The target is an endonuclease domain-containing protein from uncultured Selenomonas sp., possibly one domain of a longer chain.

Target sequence: MRHFRATPYAKARSKELRRDMTASERHLWYDYLSKHTPRFHRQRPIGPYVADFFCPDATLIIELDGDVHGGEAQIQHDDQRTHYLENYGFRIIRFRSKDIFKNFEGICAEIENAIGDPTIKGKRY

Starting binder, a nanobody, numbered sequentially along the chain: EVQLVESGGGLVQPGGSLRLSCAASGRTFGTFYMGWYRQAPGKGRELVAGIYVRTGRTGYADSVKGRFTISRDNAKNTLYLQMNSLRPEDTAVYYCAFLGFEDDDDDDDIVIYWGQGTLVTVSS

The predicted pose of the binder on its target:
Amino acid sequence: MRHFRATPYAKARSKELRRDMTASERHLWYDYLSKHTPRFHRQRPIGPYVADFFCPDATLIIELDGDVHGGEAQIQHDDQRTHYLENYGFRIIRFRSKDIFKNFEGICAEIENAIGDPTIKGKRY
Amino acid sequence: EVQLVESGGGLVQPGGSLRLSCAASGRTFGTFYMGWYRQAPGKGRELVAGIYVRTGRTGYADSVKGRFTISRDNAKNTLYLQMNSLRPEDTAVYYCAFLGFEDDDDDDDIVIYWGQGTLVTVSS
């Protein structure tokens, strides 16, 4: 039996990232995802990585590209990260941080589409 | 401790059918995803089909859409994969996996439990 456990580094990093969220992360979280059903988690450790946002019921990871906070660490190595996570059934979609403010309604619509359609993975919007 | 046991693999001719079963015992965590994966010789393990537990929605790899059907029996804690119109390229060891939280706490680790695998050979 193989376990898929968060590393101690990822757990500590997760707590730090929750405390120091970027403006775009705060906007997406507090104005949409925190109120969502099915539920989202923020800054969720998954194995060696920390997902910006994660919906367990859809097995969906949302990442904001270009954020210094979320984009500097493991997210900038996105091909290896995407392959690793997709091999376990996670789906990853990515948005540019500046689009969170410029096209918020469009981003929320794409998230709803991805929750409802399990074939959507690996998209960058 | 959670254990997953696959069964139903074997040798079958092209165009044939098999039904795989995955029985879970000792399950103690909040499962949110159940899937079938396969690993062909010399290749990486790939997701074939999955069920999103809370919504009941299913997803399939393009290579198996229309031929394979994933389902579960809520009463027996069992996951199934019905494989129809089998092709030689479906030959692989098939694994089931349950993805979930280890405990019911909010900061639970996400864990995955794998079965031992069952061999499916599709050959003339």

The structures and binding outcomes described here all come from a computational structure prediction model; none has been measured in a laboratory.

Would making two swaps at once, Y52->D and L99->S, strengthen how the binder grips the target? No, the prediction is a weaker grip. Y52 sits in CDR2, where its ring lies against D57, A58, T59 and P118 of the target and its side chain hydrogen-bonds to the target's R91. L99, in CDR3, rests on the target's F90. With both swaps in place, the model no longer settles on a reliable placement, so the new contacts can't be read. A likely reason is that two greasy or aromatic surfaces give way to small polar ones, with D52 also bringing a negative charge close to the target's own D57. The step can't say which swap does more harm. The starting design remains the baseline.

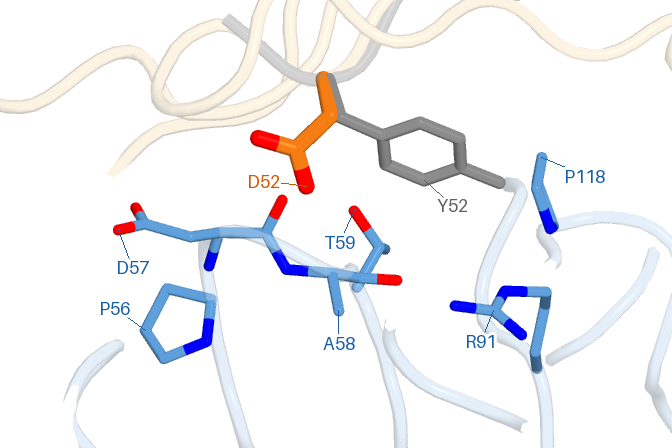
Y52->D in close-up, with the old side chain in gray, the new one in orange and the target's D57, A58, T59, R91 and P118 among the residues in blue. The close-ups each come from a single predicted structure, whose polar contacts are dashed; the discussion ignores those that don't recur across predictions.

Would you be so kind as to tell me whether the F32->I variant binds the target more tightly or more loosely than the baseline does? More loosely, unfortunately, or so the model expects. F32 is in CDR1, and its ring sits against F54, P56 and T59 of the target. Isoleucine is greasy too, but it only grazes those same three residues. The probable reason is that it lacks the broad, flat face of an aromatic ring, so it covers less of this patch. This swap is made alone, so the predicted loss belongs to position 32. The baseline keeps F32.

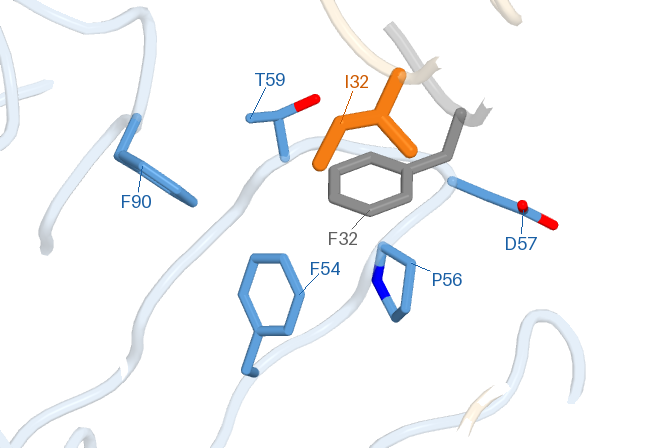
F32->I in close-up, beside the target's F54, P56 and T59.

Please excuse the basic question, but what does pairing F32->S with I110->E do to affinity for the target? It reduces it, and by a large margin in the prediction. F32 covers the target's F54, P56 and T59 from CDR1, while I110, in CDR3, sits against R44, I46 and F54. The two side chains therefore share F54. The model finds no dependable placement for the double variant. Serine is small and polar and glutamate is charged, so both are probably poor company for the greasy part of this surface, even with the positively charged R44 nearby. The two swaps come together, so the blame can't be divided. The baseline is unchanged.

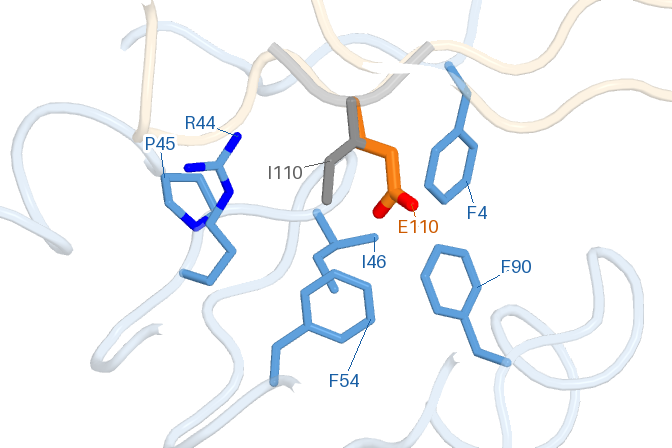
I110->E in close-up, near the target's R44, I46 and F54.

Is the effect of Y33->T together with D107->N on affinity positive, negative, or null? Negative, and strongly so by the model's estimate. Y33, in CDR1, lies against the target's G89. D107, in CDR3, comes only lightly near the target's R44. Threonine takes away the ring at 33, and asparagine takes away the negative charge at 107, on a side of the binder that faces several basic target residues. Either change could plausibly hurt, but the variant has no trustworthy pose to show which one matters. The baseline stays as it was.

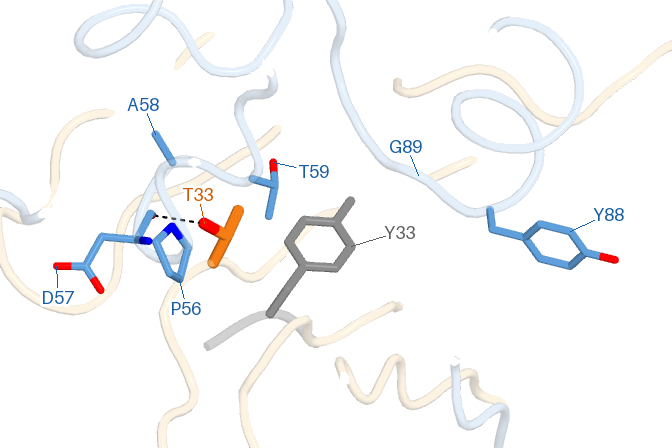
Y33->T in close-up, with the target's Y88 and G89 among the residues drawn.

Report the expected binding outcome of F32->M plus Y52->D relative to the baseline. Likely much impaired. In the baseline, F32 covers F54, P56 and T59 of the target, and Y52 reaches D57, A58, T59 and P118 while hydrogen-bonding to R91. Methionine is greasy and flexible but has no ring, and aspartate is short and negatively charged. The loss of two aromatic side chains from neighboring patches is a reasonable explanation, although the model gives no confident arrangement to check it against. Y52->D has now appeared in two losing pairs, which makes it suspect without proving its share. The baseline carries on with F32 and Y52.

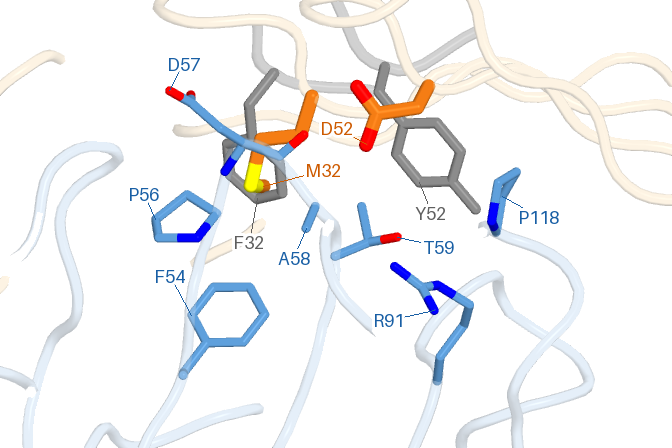
F32->M and Y52->D in close-up, around the target's F54, P56, D57, T59 and R91.

Is the variant with L99->W and I110->F worth pursuing for binding? No, it is predicted to bind far worse. Both positions are in CDR3: L99 rests on the target's F90, and I110 on R44, I46 and F54. Both swaps keep the side chain greasy and make it bigger, so a lack of greasiness can't be the problem. Extra bulk where there is little room is one possibility, but the model can't place the variant reliably, and the pair doesn't reveal which swap is at fault. The baseline holds.

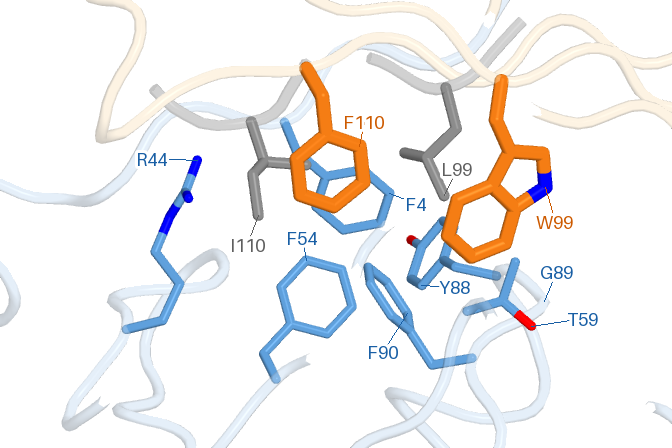
L99->W and I110->F in close-up, near the target's R44, F54, Y88 and F90.

Would Y33->N combined with Y113->F strengthen how the binder grips the target? No, it weakens the predicted grip considerably. Y33 lies against the target's G89 from CDR1, and Y113, near the end of CDR3, sits against the target's M1. Asparagine is polar and has no ring, whereas phenylalanine differs from tyrosine only by a missing hydroxyl. The first is chemically the more drastic change and so the likelier source of trouble, but this pair alone can't confirm it, and no reliable pose emerges. The baseline keeps both tyrosines.

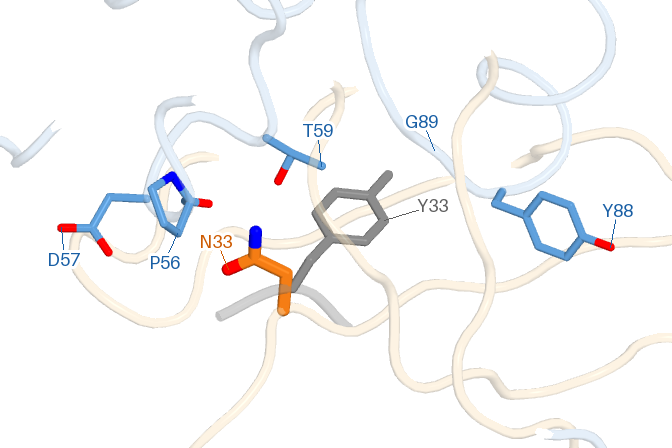
Y33->N in close-up, beside the target's Y88 and G89.

Would you be so kind as to tell me whether the I110->F variant, with no other swap, binds more tightly or more loosely than the baseline? Much more loosely, in the model's view. I110 sits in CDR3 against the target's R44, I46 and F54. Phenylalanine is greasy as well, so its larger, rigid ring is the likely difficulty, though without a confident pose the clash can't be seen directly. Because the swap stands alone, it shows that I110->F is enough to cause a large predicted loss. The earlier pairing with L99->W therefore says little about tryptophan at 99. I110 stays in the baseline.

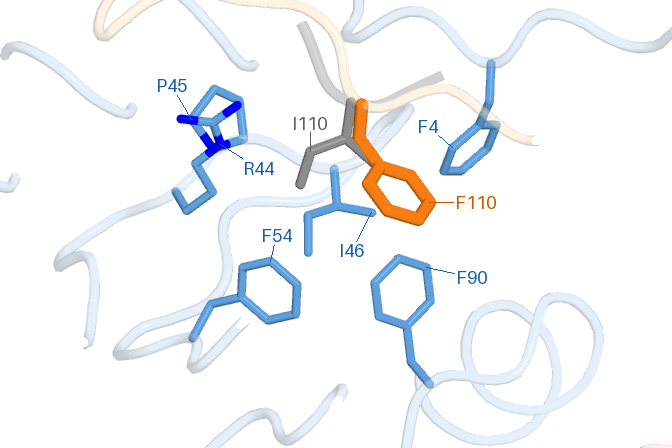
I110->F in close-up, with the target's R44, I46 and F54.

Please excuse another basic question, but what does F101->S do to affinity for the target? It reduces it, according to the prediction. F101, in CDR3, lays its ring against the target's H41, R44 and P56. Here the model does offer a readable pose: S101 hydrogen-bonds to R44, D104 forms a salt bridge with R39, D105 makes a backbone hydrogen bond to R44, and D106 hydrogen-bonds to H41. In exchange, E102 loses its salt bridge with R5, and I110 no longer rests on R44. The new polar contacts apparently don't make up for the lost aromatic surface. F101 stays in the baseline.

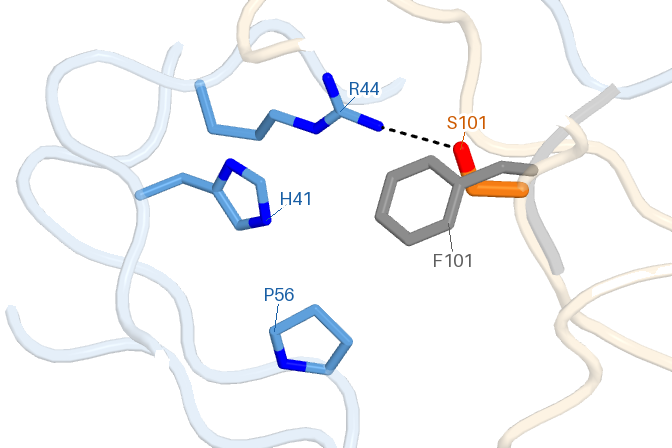
F101->S in close-up, facing the target's H41, R44 and P56.

Is the effect of L99->V with I112->H on affinity positive, negative, or null? Negative, the model predicts. Both residues belong to CDR3. L99 rests on the target's F90, but the shorter valine merely skims Y88 and F90. H112 still covers F4 and Y88, just as I112 does, and Y37 in the framework picks up a hydrogen bond to the backbone of N87. The thinner contact at 99 is the visible weakness and may explain the drop, but histidine's greater polarity could contribute too, and the pair doesn't separate them. The baseline is still the starting design.

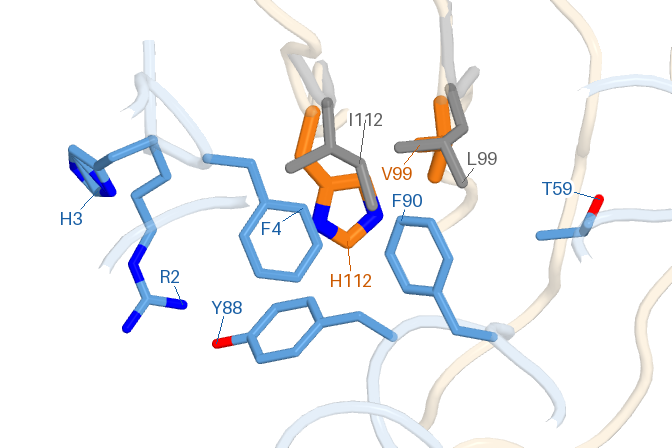
L99->V and I112->H in close-up, near the target's F4, Y88 and F90.

Report the expected binding outcome of Y33->F plus E102->D relative to the baseline. Likely improved. In CDR1, F33 lies against the target's G89 just as Y33 does, so the hydroxyl seems dispensable. In CDR3, E102 has a salt bridge with R5, and D102 has one with both R2 and R5. Around them, D105 pairs with R5, D107 pairs with K11, and W114 comes to rest on H3, while D106 gives up its salt bridge with R39 and its backbone hydrogen bond to R44. A better match between the binder's acids and the target's bases may be behind the gain, but neither swap can claim it alone. Both are carried forward, and this variant becomes the baseline.

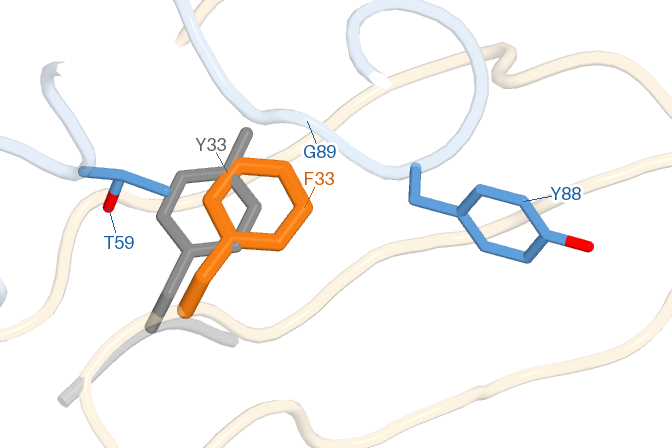
Y33->F in close-up, beside the target's T59, Y88 and G89.

Is the L99->G variant worth pursuing for binding? No, the model expects it to bind far worse. In the new baseline, L99 lies against F4 as well as F90 of the target. Glycine has no side chain to cover either one, which is probably the heart of the problem, and the model can't settle on a pose. This is a single swap, so the large predicted loss does trace to position 99. The baseline keeps L99.

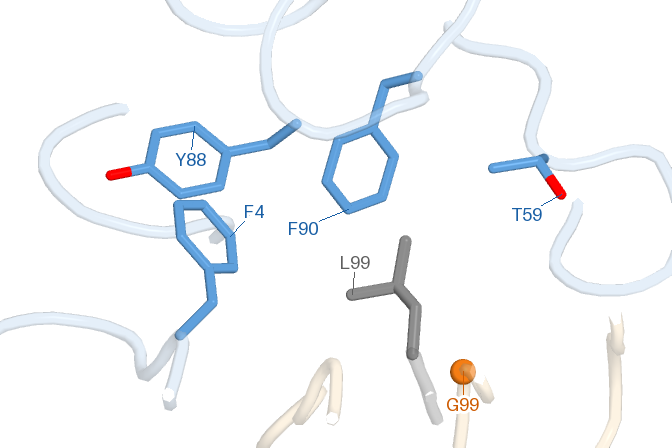
L99->G in close-up, near the target's F4, Y88 and F90.

Would L99->Y strengthen how the binder grips the target? Yes, the prediction is stronger binding. From CDR3, Y99 covers the target's Y88 and F90, and its side chain hydrogen-bonds to the backbone of Y88, though it gives up L99's contact with F4. Other contacts shift: F33 moves from G89 to T59, Y52 gains a hydrogen bond to T59, and D109 lies against K11, while the salt bridges from D102 to R2 and from D105 to R5 disappear. Tyrosine suits this spot, it seems, because it offers an aromatic ring and a polar group together. Y99 joins the baseline.

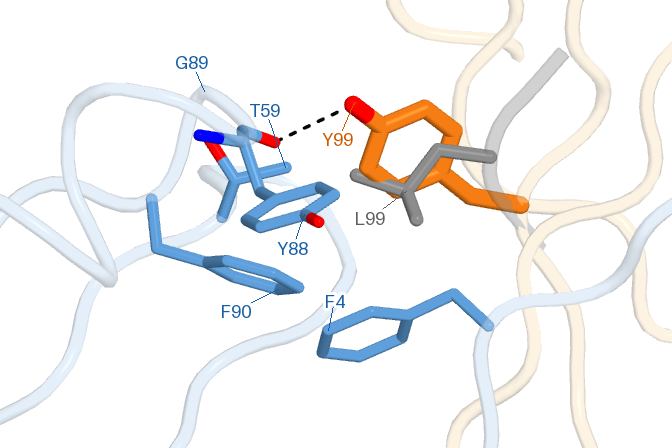
L99->Y in close-up, with the target's F4, Y88 and F90.

Would you be so kind as to tell me whether the G30->N variant binds more tightly or more loosely than the baseline? More tightly, by the model's reckoning. The contacts don't give a direct reason. Position 30 is in CDR1 and has no steady contact with the target, either as glycine or as asparagine. The visible changes are in CDR3, where D109 gains a salt bridge with R5 and I112 comes to rest on F90. How a swap at 30 would lead to those changes is unclear. The predicted gain still belongs to this single swap, and N30 enters the baseline.

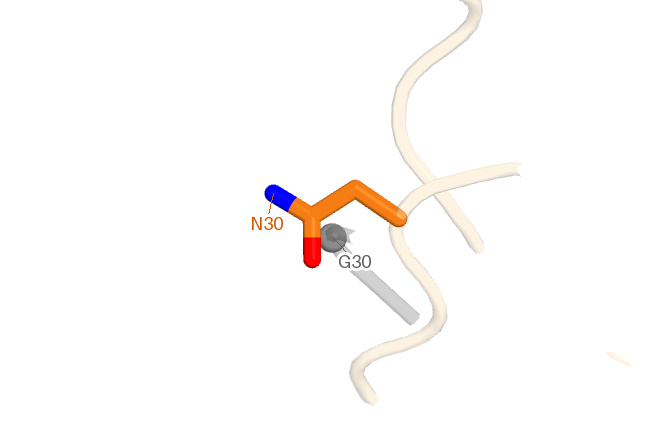
G30->N in close-up, at a position with no target residue close enough to be drawn.

Please excuse one more basic question, but what does Y113->F do to affinity for the target? It leaves it about where it was, as far as the model can tell. Y113, late in CDR3, sits against the target's M1, and F113 does the same while also touching R2. The ring remains and only the hydroxyl goes, so that hydroxyl probably contributes little. The result also makes Y113->F a less likely culprit in its earlier pairing with Y33->N, although the baseline has changed since then. With no predicted gain, Y113 stays.

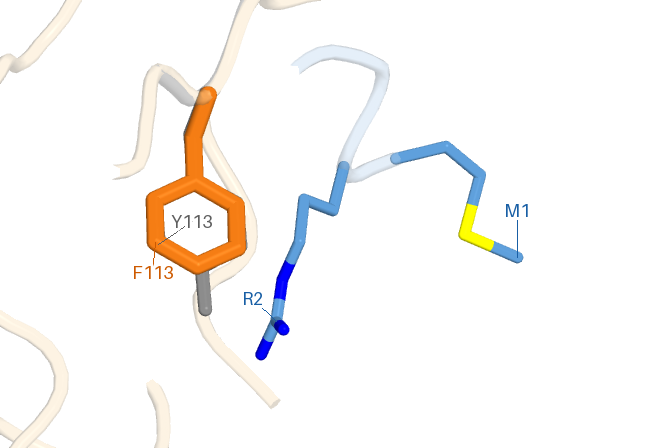
Y113->F in close-up, beside the target's M1 and R2.

Is the effect of I110->F on affinity positive, negative, or null when it is tried again on the improved baseline? Negative, and again the predicted loss is large. I110 still rests on the target's R44, I46 and F54, and the model once more fails to place the phenylalanine variant with confidence. The changes at 30, 33, 99 and 102 don't make the swap tolerable. Excess size remains the simplest inference, since greasiness is preserved. The baseline keeps I110.

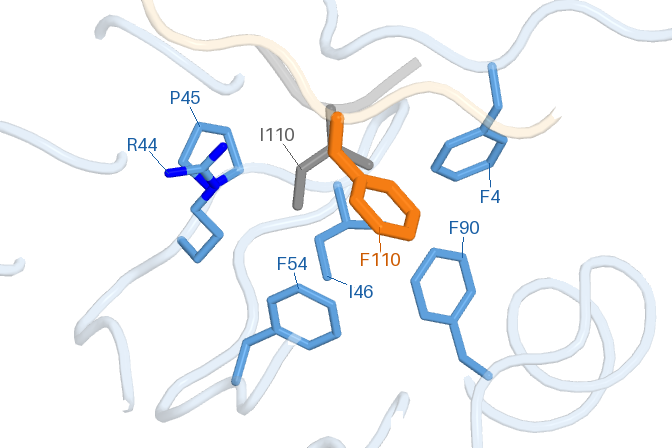
I110->F on the updated design in close-up, near the target's R44, I46 and F54.

Report the expected binding outcome of Y52->K plus T58->S relative to the baseline. Likely far worse. Both positions are in CDR2. Y52 covers D57, A58 and T59 of the target and hydrogen-bonds to T59 and to the backbone of A58. K52 keeps the hydrogen bond to A58's backbone but touches only A58. Position 58 just brushes the target's P118 with either residue, and W114 loses its contact with F4. Lysine's lack of a ring fits the reduced coverage, but the contacts lost look modest for so large a predicted drop, and the swaps aren't tested apart. The baseline stays put.

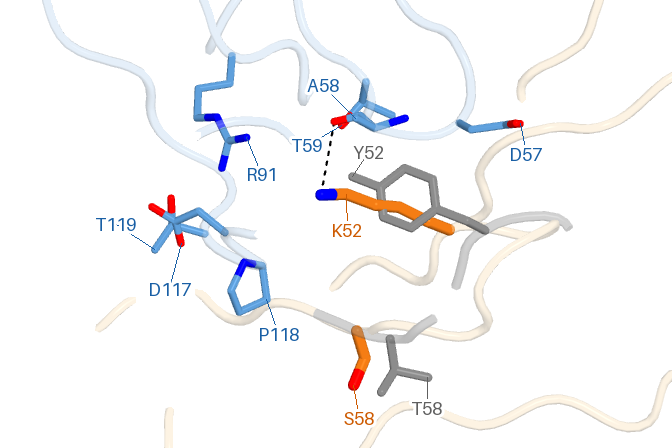
Y52->K and T58->S in close-up, around the target's D57, A58, T59 and P118.

The best design overall is therefore the one carrying G30->N, Y33->F, L99->Y and E102->D, which is predicted to bind far better than the starting nanobody: EVQLVESGGGLVQPGGSLRLSCAASGRTFNTFFMGWYRQAPGKGRELVAGIYVRTGRTGYADSVKGRFTISRDNAKNTLYLQMNSLRPEDTAVYYCAFYGFDDDDDDDDIVIYWGQGTLVTVSS

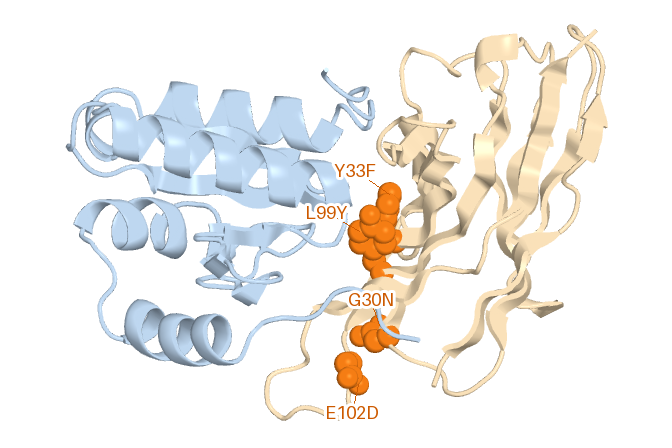
The whole final complex, with the target in pale blue, the binder in pale orange and the side chains that differ from the start as orange spheres.

What does this target want from a binder? The predictions favor aromatic and greasy side chains over its exposed greasy patches, with acids around them to meet its bases.

At 32, phenylalanine is favored against F54 and P56: isoleucine alone does worse, and serine and methionine both appear in losing pairs. At 33 a ring seems to matter more than a hydroxyl, since phenylalanine is part of a winning pair while threonine and asparagine sit in losing ones. Tyrosine at 52 looks valuable beside D57, A58 and T59, with aspartate and lysine best avoided, though neither is tested alone.

In CDR3, position 99 favors tyrosine, which meets both Y88 and F90. Glycine there is clearly unfavorable, while serine, valine and tryptophan are seen only in losing pairs. Phenylalanine at 101 outperforms serine. Position 110 favors isoleucine: phenylalanine fails there repeatedly, and glutamate belongs to a losing pair. Isoleucine at 112 covers F4, Y88 and F90, with histidine's effect unresolved. At 113, tyrosine and phenylalanine look interchangeable.

The acids at 102, 105, 107 and 109 face R5, K11 and K15 in the final model, so keeping negative charge there is a sensible default, though one that these steps barely test. Asparagine at 30 is also favored, for reasons the contacts leave open.